# A helical minibinder against the strands of ribosomal protein uS17

The surface this binder covers is a stretch of β-strands, with exposed isoleucine, valine and leucine side chains bordered by lysines and glutamates. It belongs to small ribosomal subunit protein uS17 from Flavobacteriales. All structures and binding effects described here were inferred by computation, not observed experimentally.

Target sequence: MSTRVLRKERIGIVSSNKMNKSVVISEVRKVKHPVYGKFVLKTKKYIAHDEKDECNEGDTVKIMETKPISKTKRWRIIEIIERAK

Starting binder sequence: GMSPRERRELRGLVAFSKQFVRRLRRIAEEYAEEGPSAKNLREIRDNLRTANEIEAVIKELERMLQ

Predicted structure:
């Protein structure tokens, strides 16, 4: 069975769930500073569709790239890995 | 030198990054508890590698805050 390589997955922590069926996910990335060449950290934010509206702030989730649902919503929740509590 | 605002922001980034590292290690632990399939071994390796890489940078940033 060939693997589909076009759908990216990310792991992140829910940083906001104030929107209806949408959550903000924060991921930490190691990036190389473009001038000094040192590695630094960057928080990258994603807006993901939460169809069941079940994610809470602090939850650890896996998101997957999908067709754009809106201008900014190109990800969906596929798994809640760990609840904050 | 860093401004007080920049220093606060860096402390916040470090704190959040430590939380993220803990979560990646927890994910690896959960895959290990599930069993040693080829998929699970890849997930363990990838999550631990990422956690270790981020943690190394955290330590450098903590030196900047001293």
């Amino acid at each position: 069975m060939s693997t589909r390589v076009l759908r990216k997955e990310r792991i992140g922590i829910v940083s906001s769930n104030k929107m209806n069926k949408s959550v903000v996910i924060s991921e930490v990335r190691k990036v190389k500073h473009p001038v000094y060449g040192k590695f630094v950290l960057k928080t990258k934010k994603y807006i993901a569709h939460d169809e069941k509206d079940e994610c809470n702030e602090g939850d650890t989730v896996k998101i997957m790239e999908t067709k754009p649902i809106s201008k900014t919503k190109r990800w969906r929740i596929i798994e809640i890995i760990e609840r904050a509590k | 030198g860093m401004s007080p605002r920049e220093r606060r922001e860096l402390r916040g980034l470090v704190a959040f990054s430590k939380q993220f590292v803990r979560r990646l290690r927890r994910i690896a632990e959960e895959y290990a508890e599930e069993g040693p399939s080829a998929k699970n071994l890849r997930e363990i390796r990838d999550n631990l590698r990422t956690a270790n890489e981020i943690e190394a940078v955290i330590k450098e940033l903590e030196r900047m805050l001293q």

The 66-residue binder laid two helices across these strands. The first ran over target Ile11, Ile13 and Val28 and reached Thr60, Lys62, Ile81 and Glu82. The second covered target Val28, Lys30 and the segment from Phe39 to Leu41. Each variant was made from the best design so far and compared with it.

## 1. p.Tyr31Arg

The mutation p.Tyr31Arg, in the binder's first helix, was predicted to strengthen binding. The tyrosine had made a hydrogen bond to target Lys62. Arginine gave that up and formed a salt bridge with target Glu79, despite sitting near the positive charge of Lys62. Elsewhere, binder Leu24 came into contact with target Ile11. A basic side chain may suit this edge of the site because of the nearby glutamate. Arg31 was carried forward.

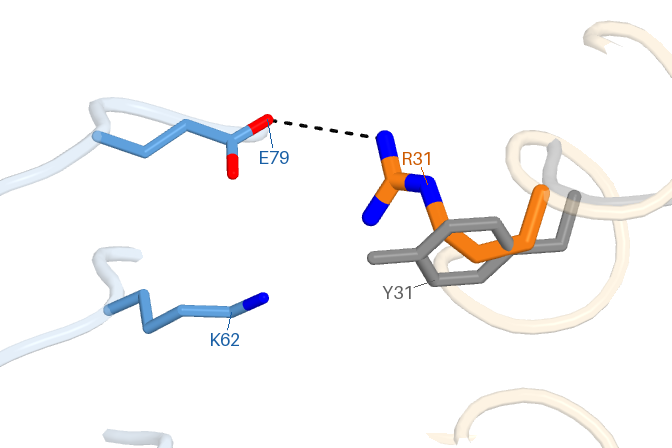
The p.Tyr31Arg site, with the old side chain in gray, the new one in orange, and target Lys62 and Glu79 in blue. Only one of the repeated predictions is pictured each time, with dashes for its possible hydrogen bonds; the text counts only contacts that most of the models share.

## 2. p.Arg31Lys

With p.Arg31Lys, predicted binding was essentially unchanged. Lysine stayed close to target Lys62 but made no salt bridge with Glu79. That bridge alone is therefore unlikely to explain the previous gain, which may have come from a flexible, positive side chain in this region, or simply from removing the tyrosine. Arg31 stayed.

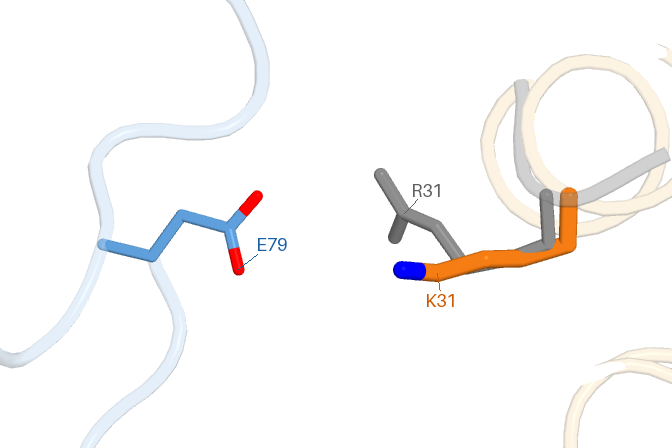
The p.Arg31Lys mutation beside target Glu79.

## 3. p.Glu53Tyr

In the second helix, p.Glu53Tyr was predicted to weaken binding greatly. Both side chains lay against target Lys30, although the variant lost the contact between binder Leu24 and target Ile11. A bulky ring here may have disturbed the seating of the binder, but the local contacts do not account for so large an effect. Glu53 was retained.

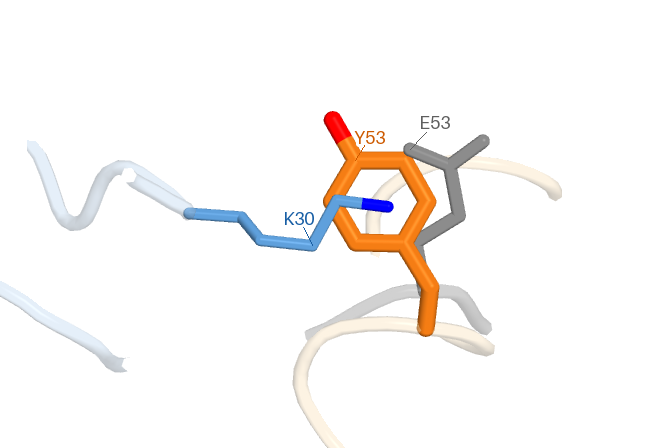
The p.Glu53Tyr mutation with target Lys30.

## 4. p.Arg23Ser

Back in the first helix, p.Arg23Ser left predicted binding about the same. The arginine had rested against target Ile13 and Thr60, hydrogen bonding to Thr60 and to the backbone of Gly58. Serine kept only the contact and hydrogen bond with Thr60, while binder Glu30 now sat near the like-charged target Glu79. The long reach of arginine was apparently dispensable, but with no gain the mutation was not kept.

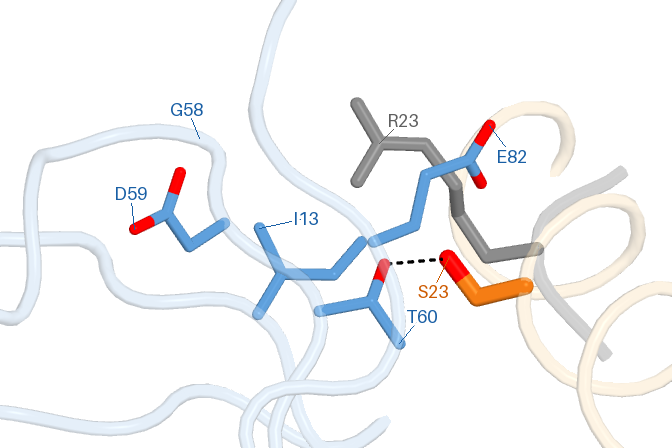
The p.Arg23Ser site among target Ile13, Gly58, Asp59, Thr60 and Glu82.

## 5. p.Arg23Ile

The p.Arg23Ile variant was predicted to bind more weakly. Isoleucine preserved the contacts with target Ile13 and Thr60 but could not make the hydrogen bonds. Since serine had shed much of arginine's contact without penalty, the cost may have come from fitting a β-branched, nonpolar group against a partly polar patch. Arg23 remained.

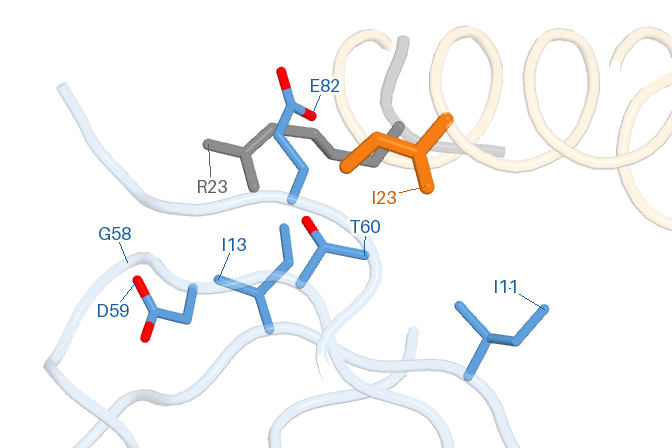
The p.Arg23Ile site, with target residues including Ile11, Ile13, Gly58 and Thr60.

## 6. p.Arg23Ala

The predicted effect of p.Arg23Ala was neutral. Alanine touched only target Thr60, and binder Glu30 again lay near target Glu79. This helps in reading the isoleucine result: alanine also lacked the hydrogen bonds, so their loss was probably not what hurt. Side-chain shape is the likelier cause. The best design so far kept its arginine.

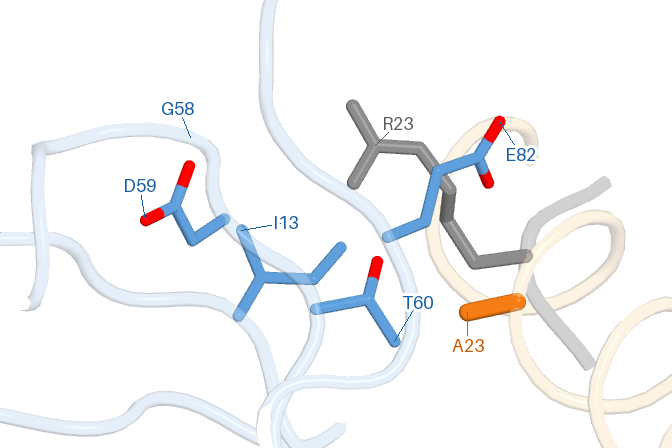
The p.Arg23Ala mutation amid target Ile13, Gly58, Asp59, Thr60 and Glu82.

## 7. p.Arg23His

Predicted binding was much weaker with p.Arg23His. The histidine looked well connected, touching target Ile13, Thr60 and Glu82 and hydrogen bonding to Thr60 and Glu82, so the contacts do not explain the result. Taken together, the substitutions suggest that this position accepts a small side chain or a long, flexible one, but not rigid bulk near the helix backbone. Histidine was not adopted.

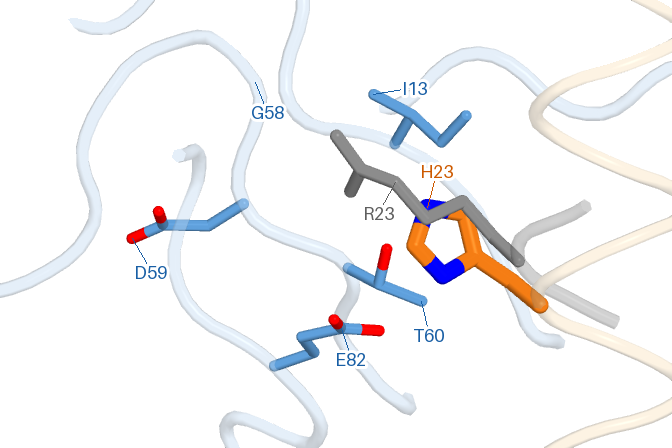
A close view of p.Arg23His with target Ile13, Gly58, Asp59, Thr60 and Glu82.

## 8. p.Phe20Val

The first-helix mutation p.Phe20Val had a large negative predicted effect. In the best design so far, the phenylalanine spanned target Ile11, Ile13, Glu27 and Val28, covering a largely hydrophobic patch across neighbouring strands. With valine, the binder could not be placed reliably on the target. Valine is also nonpolar, but it is probably too short to span that patch, and it is less favorable in a helix. Phe20 stayed.

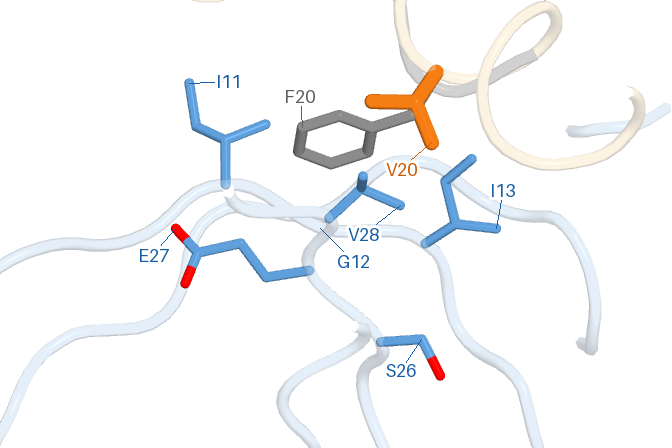
The p.Phe20Val site against target Ile11 to Ile13 and Ser26 to Val28.

## 9. p.Ile54Glu

On the second helix, p.Ile54Glu was predicted to weaken binding severely. The isoleucine had nestled against target Val28 and Leu41. The variant gave no trustworthy bound arrangement, so the glutamate's contacts cannot be described. Burying a carboxylate against those aliphatic side chains would strip away its water with little in return, a plausible reason for the loss. Ile54 was kept.

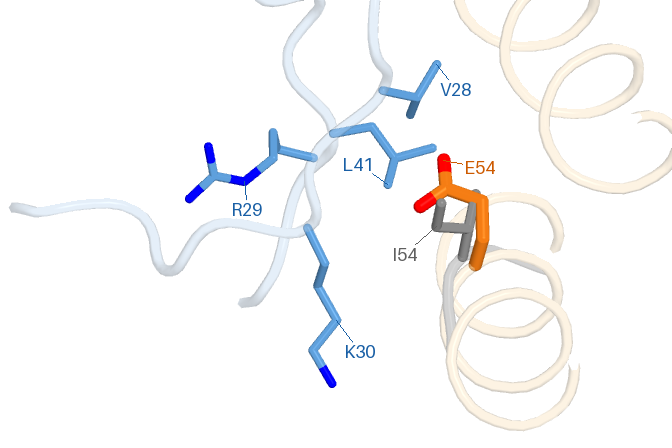
The p.Ile54Glu variant laid onto the earlier design's pose, with target Val28, Arg29, Lys30 and Leu41.

## 10. p.Phe20Met

The variant carrying p.Phe20Met was predicted to bind far more weakly. Methionine still reached target Ile11, Ile13 and Val28, losing Glu27 and adding Gly12. Touching similar residues was evidently not enough. A thin, flexible chain probably cannot replace the broad, rigid face that an aromatic ring presents to the strands. The mutation was dropped.

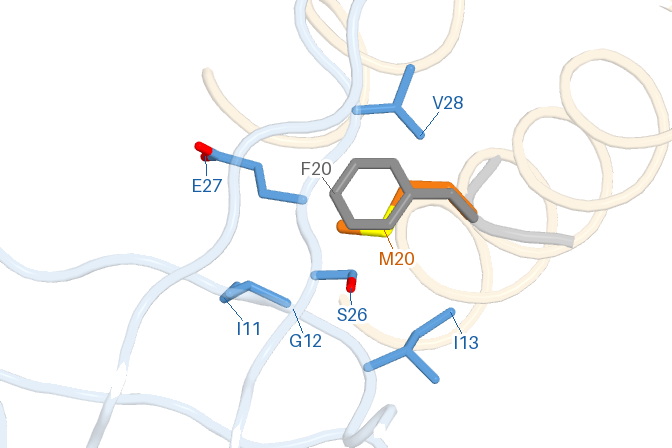
The p.Phe20Met mutation with target Ile11, Gly12, Ile13, Ser26, Glu27 and Val28.

## 11. p.Phe20Ser

For p.Phe20Ser, the predicted effect was strongly negative. The ring that had covered target Ile11, Ile13, Glu27 and Val28 was gone, and the binder's position became uncertain. Serine is small and polar, so it presumably left that patch uncovered, consistent with the need for a large nonpolar surface suggested by valine and methionine. Phe20 was again retained.

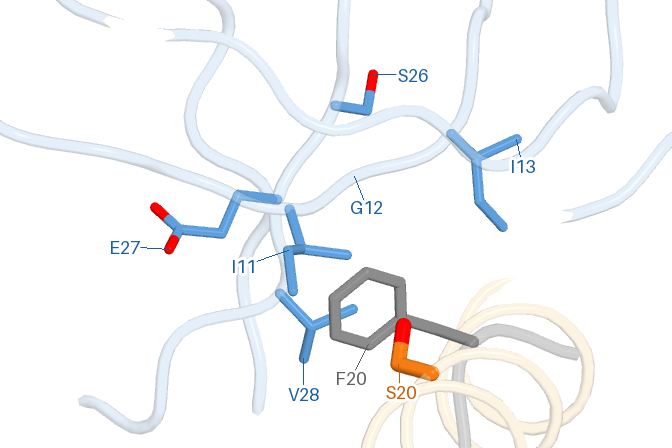
A close view of p.Phe20Ser with target residues including Ile11, Ile13, Glu27 and Val28.

## 12. p.Phe16Leu

One helical turn earlier, p.Phe16Leu made predicted binding much weaker. The phenylalanine had contacted target Ile13, Ser26 and Val28, whereas leucine reached only Val28. Leucine is hydrophobic and sits well in helices, so the loss most likely reflects its smaller size and different shape. Binder Phe16 and Phe20 appeared to work as a pair over target Ile13 and Val28, and both stayed.

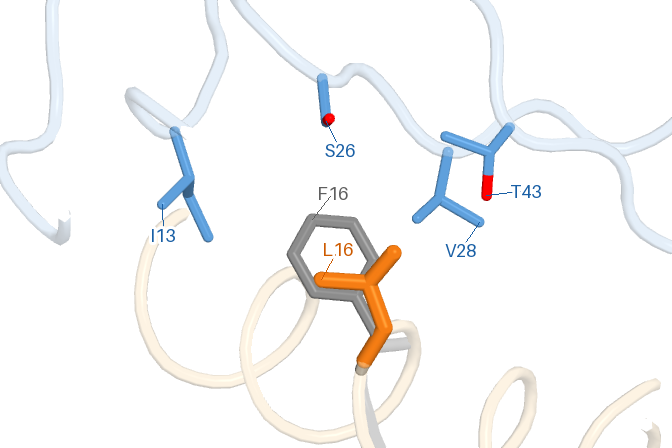
The p.Phe16Leu site with target Ile13, Ser26, Val28 and Thr43.

## 13. p.Glu53Gln

The mutation p.Glu53Gln made no appreciable difference to predicted binding. Glutamate had leaned on target Lys30, while glutamine only grazed it. Because the charge could be removed without cost, the earlier tyrosine penalty is better attributed to the ring than to lost attraction for the lysine. The best design so far kept Glu53.

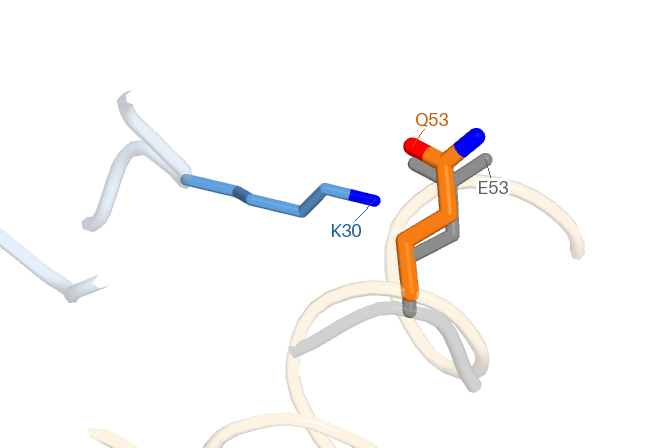
The p.Glu53Gln mutation next to target Lys30.

## 14. p.Glu30Ala

Late in the first helix, p.Glu30Ala was predicted to leave binding much as it was. The glutamate had made only glancing contact with target Ile81, and alanine had no persistent partner on the target. There seems to have been little to lose here, and a methyl group added nothing in its place. The mutation was not carried forward.

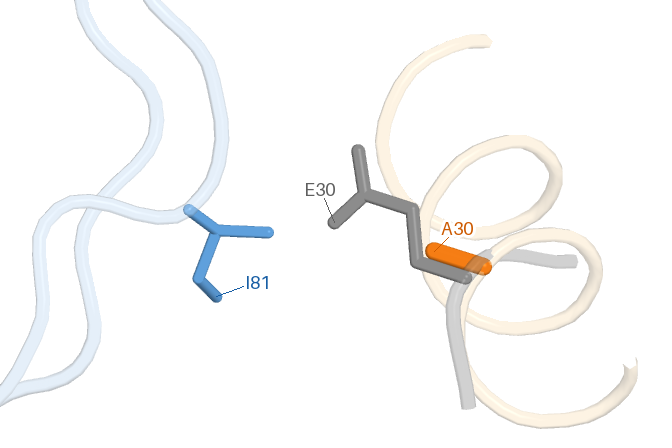
The p.Glu30Ala site and target Ile81.

## 15. p.Leu61His

Near the end of the second helix, p.Leu61His gave a variant predicted to bind more tightly. Leucine had touched only target Leu41. Histidine kept that contact, extended to Val40 and made a hydrogen bond to the backbone of Leu41. An imidazole can lie against nonpolar groups while pairing with an exposed backbone group on a strand, which may explain the gain. His61 joined Arg31 in the best design so far.

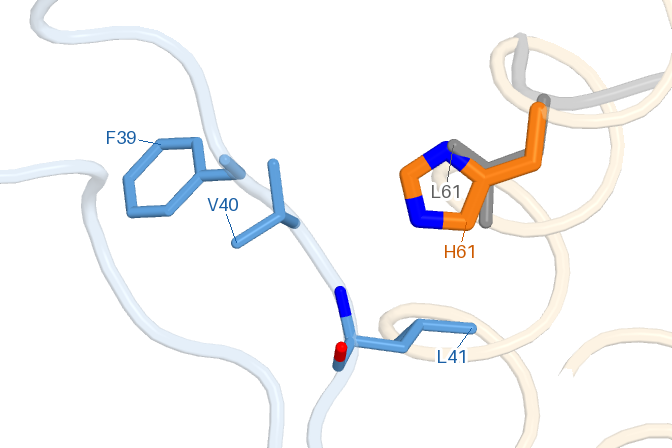
The p.Leu61His mutation alongside target Phe39, Val40 and Leu41.

## 16. p.Ile27Leu

Predicted binding held steady with p.Ile27Leu in the first helix. Leucine met target Ile11 and Ile81, just as isoleucine had. This hydrophobic contact seemed indifferent to where the side chain branched, at least when its volume was preserved. Ile27 remained.

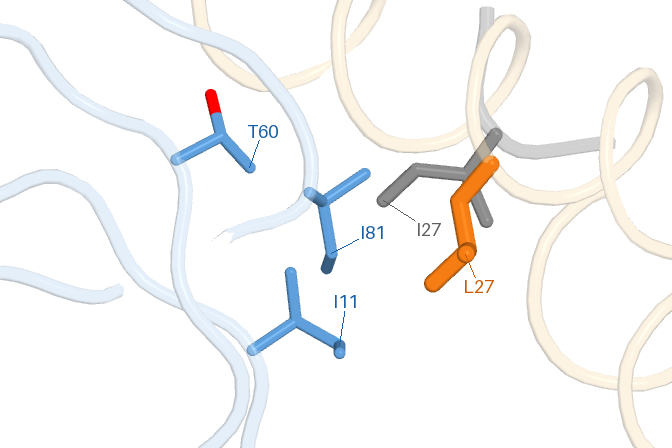
The p.Ile27Leu site with target Ile11, Thr60 and Ile81.

## 17. p.Glu30Ile

The predicted effect of p.Glu30Ile was positive. Where glutamate had brushed target Ile81, isoleucine settled against Glu82. Binder Ile27 also gained contact with target Thr60, although binder Glu34 came near the like charge of target Glu79. Alanine had removed the acid at position 30 without benefit, albeit before His61 was present, so the gain probably came from added packing more than from charge removal. Ile30 was kept.

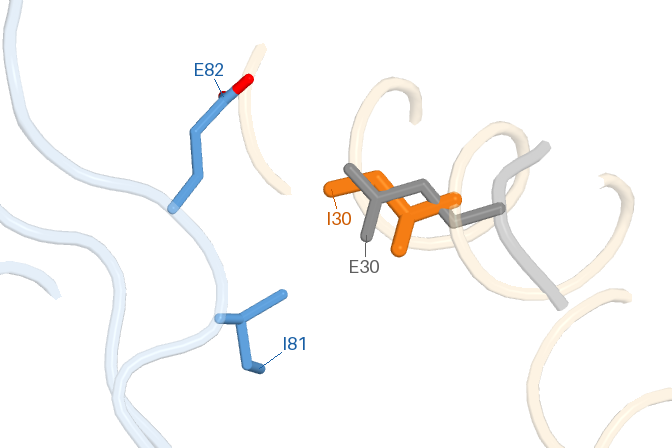
The p.Glu30Ile mutation beside target Ile81 and Glu82.

## The final design

The best design overall combined p.Glu30Ile + p.Tyr31Arg + p.Leu61His and was predicted to bind far more tightly than the starting design.

Final binder sequence: GMSPRERRELRGLVAFSKQFVRRLRRIAEIRAEEGPSAKNLREIRDNLRTANEIEAVIKEHERMLQ

Its interface was modelled with confidence. Around the hydrophobic contacts, salt bridges joined binder Arg26 to target Glu82, binder Arg31 to target Glu79, binder Glu43 to target Lys62, and binder Glu53 to target Lys30.

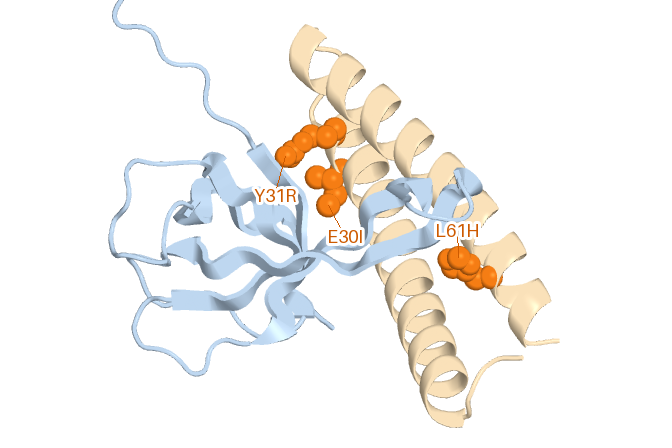
The whole final complex, with the target in pale blue, the binder in pale orange, and the side chains that differ from the start as orange spheres.

## What this target wants from a binder

Above all, the predictions favor broad nonpolar cover for target Ile11, Ile13, Val28 and Leu41. Binder positions 16 and 20 appear to carry the interface and call for phenylalanine rings, while position 54 favors a hydrophobic residue such as isoleucine. Position 27 accepts either isoleucine or leucine. Binder Leu13 and Val57 also touch this surface but were not varied.

At the edges, the predictions favor isoleucine at binder position 30, a flexible basic residue at 31, and histidine at 61, where it can hydrogen bond to the target backbone. Position 23 tolerates arginine, serine or alanine, and position 53 glutamate or glutamine.

They argue against replacing either phenylalanine with a smaller or nonaromatic residue, placing an acid at 54, putting branched or ring-shaped bulk at 23, or introducing a large ring at 53.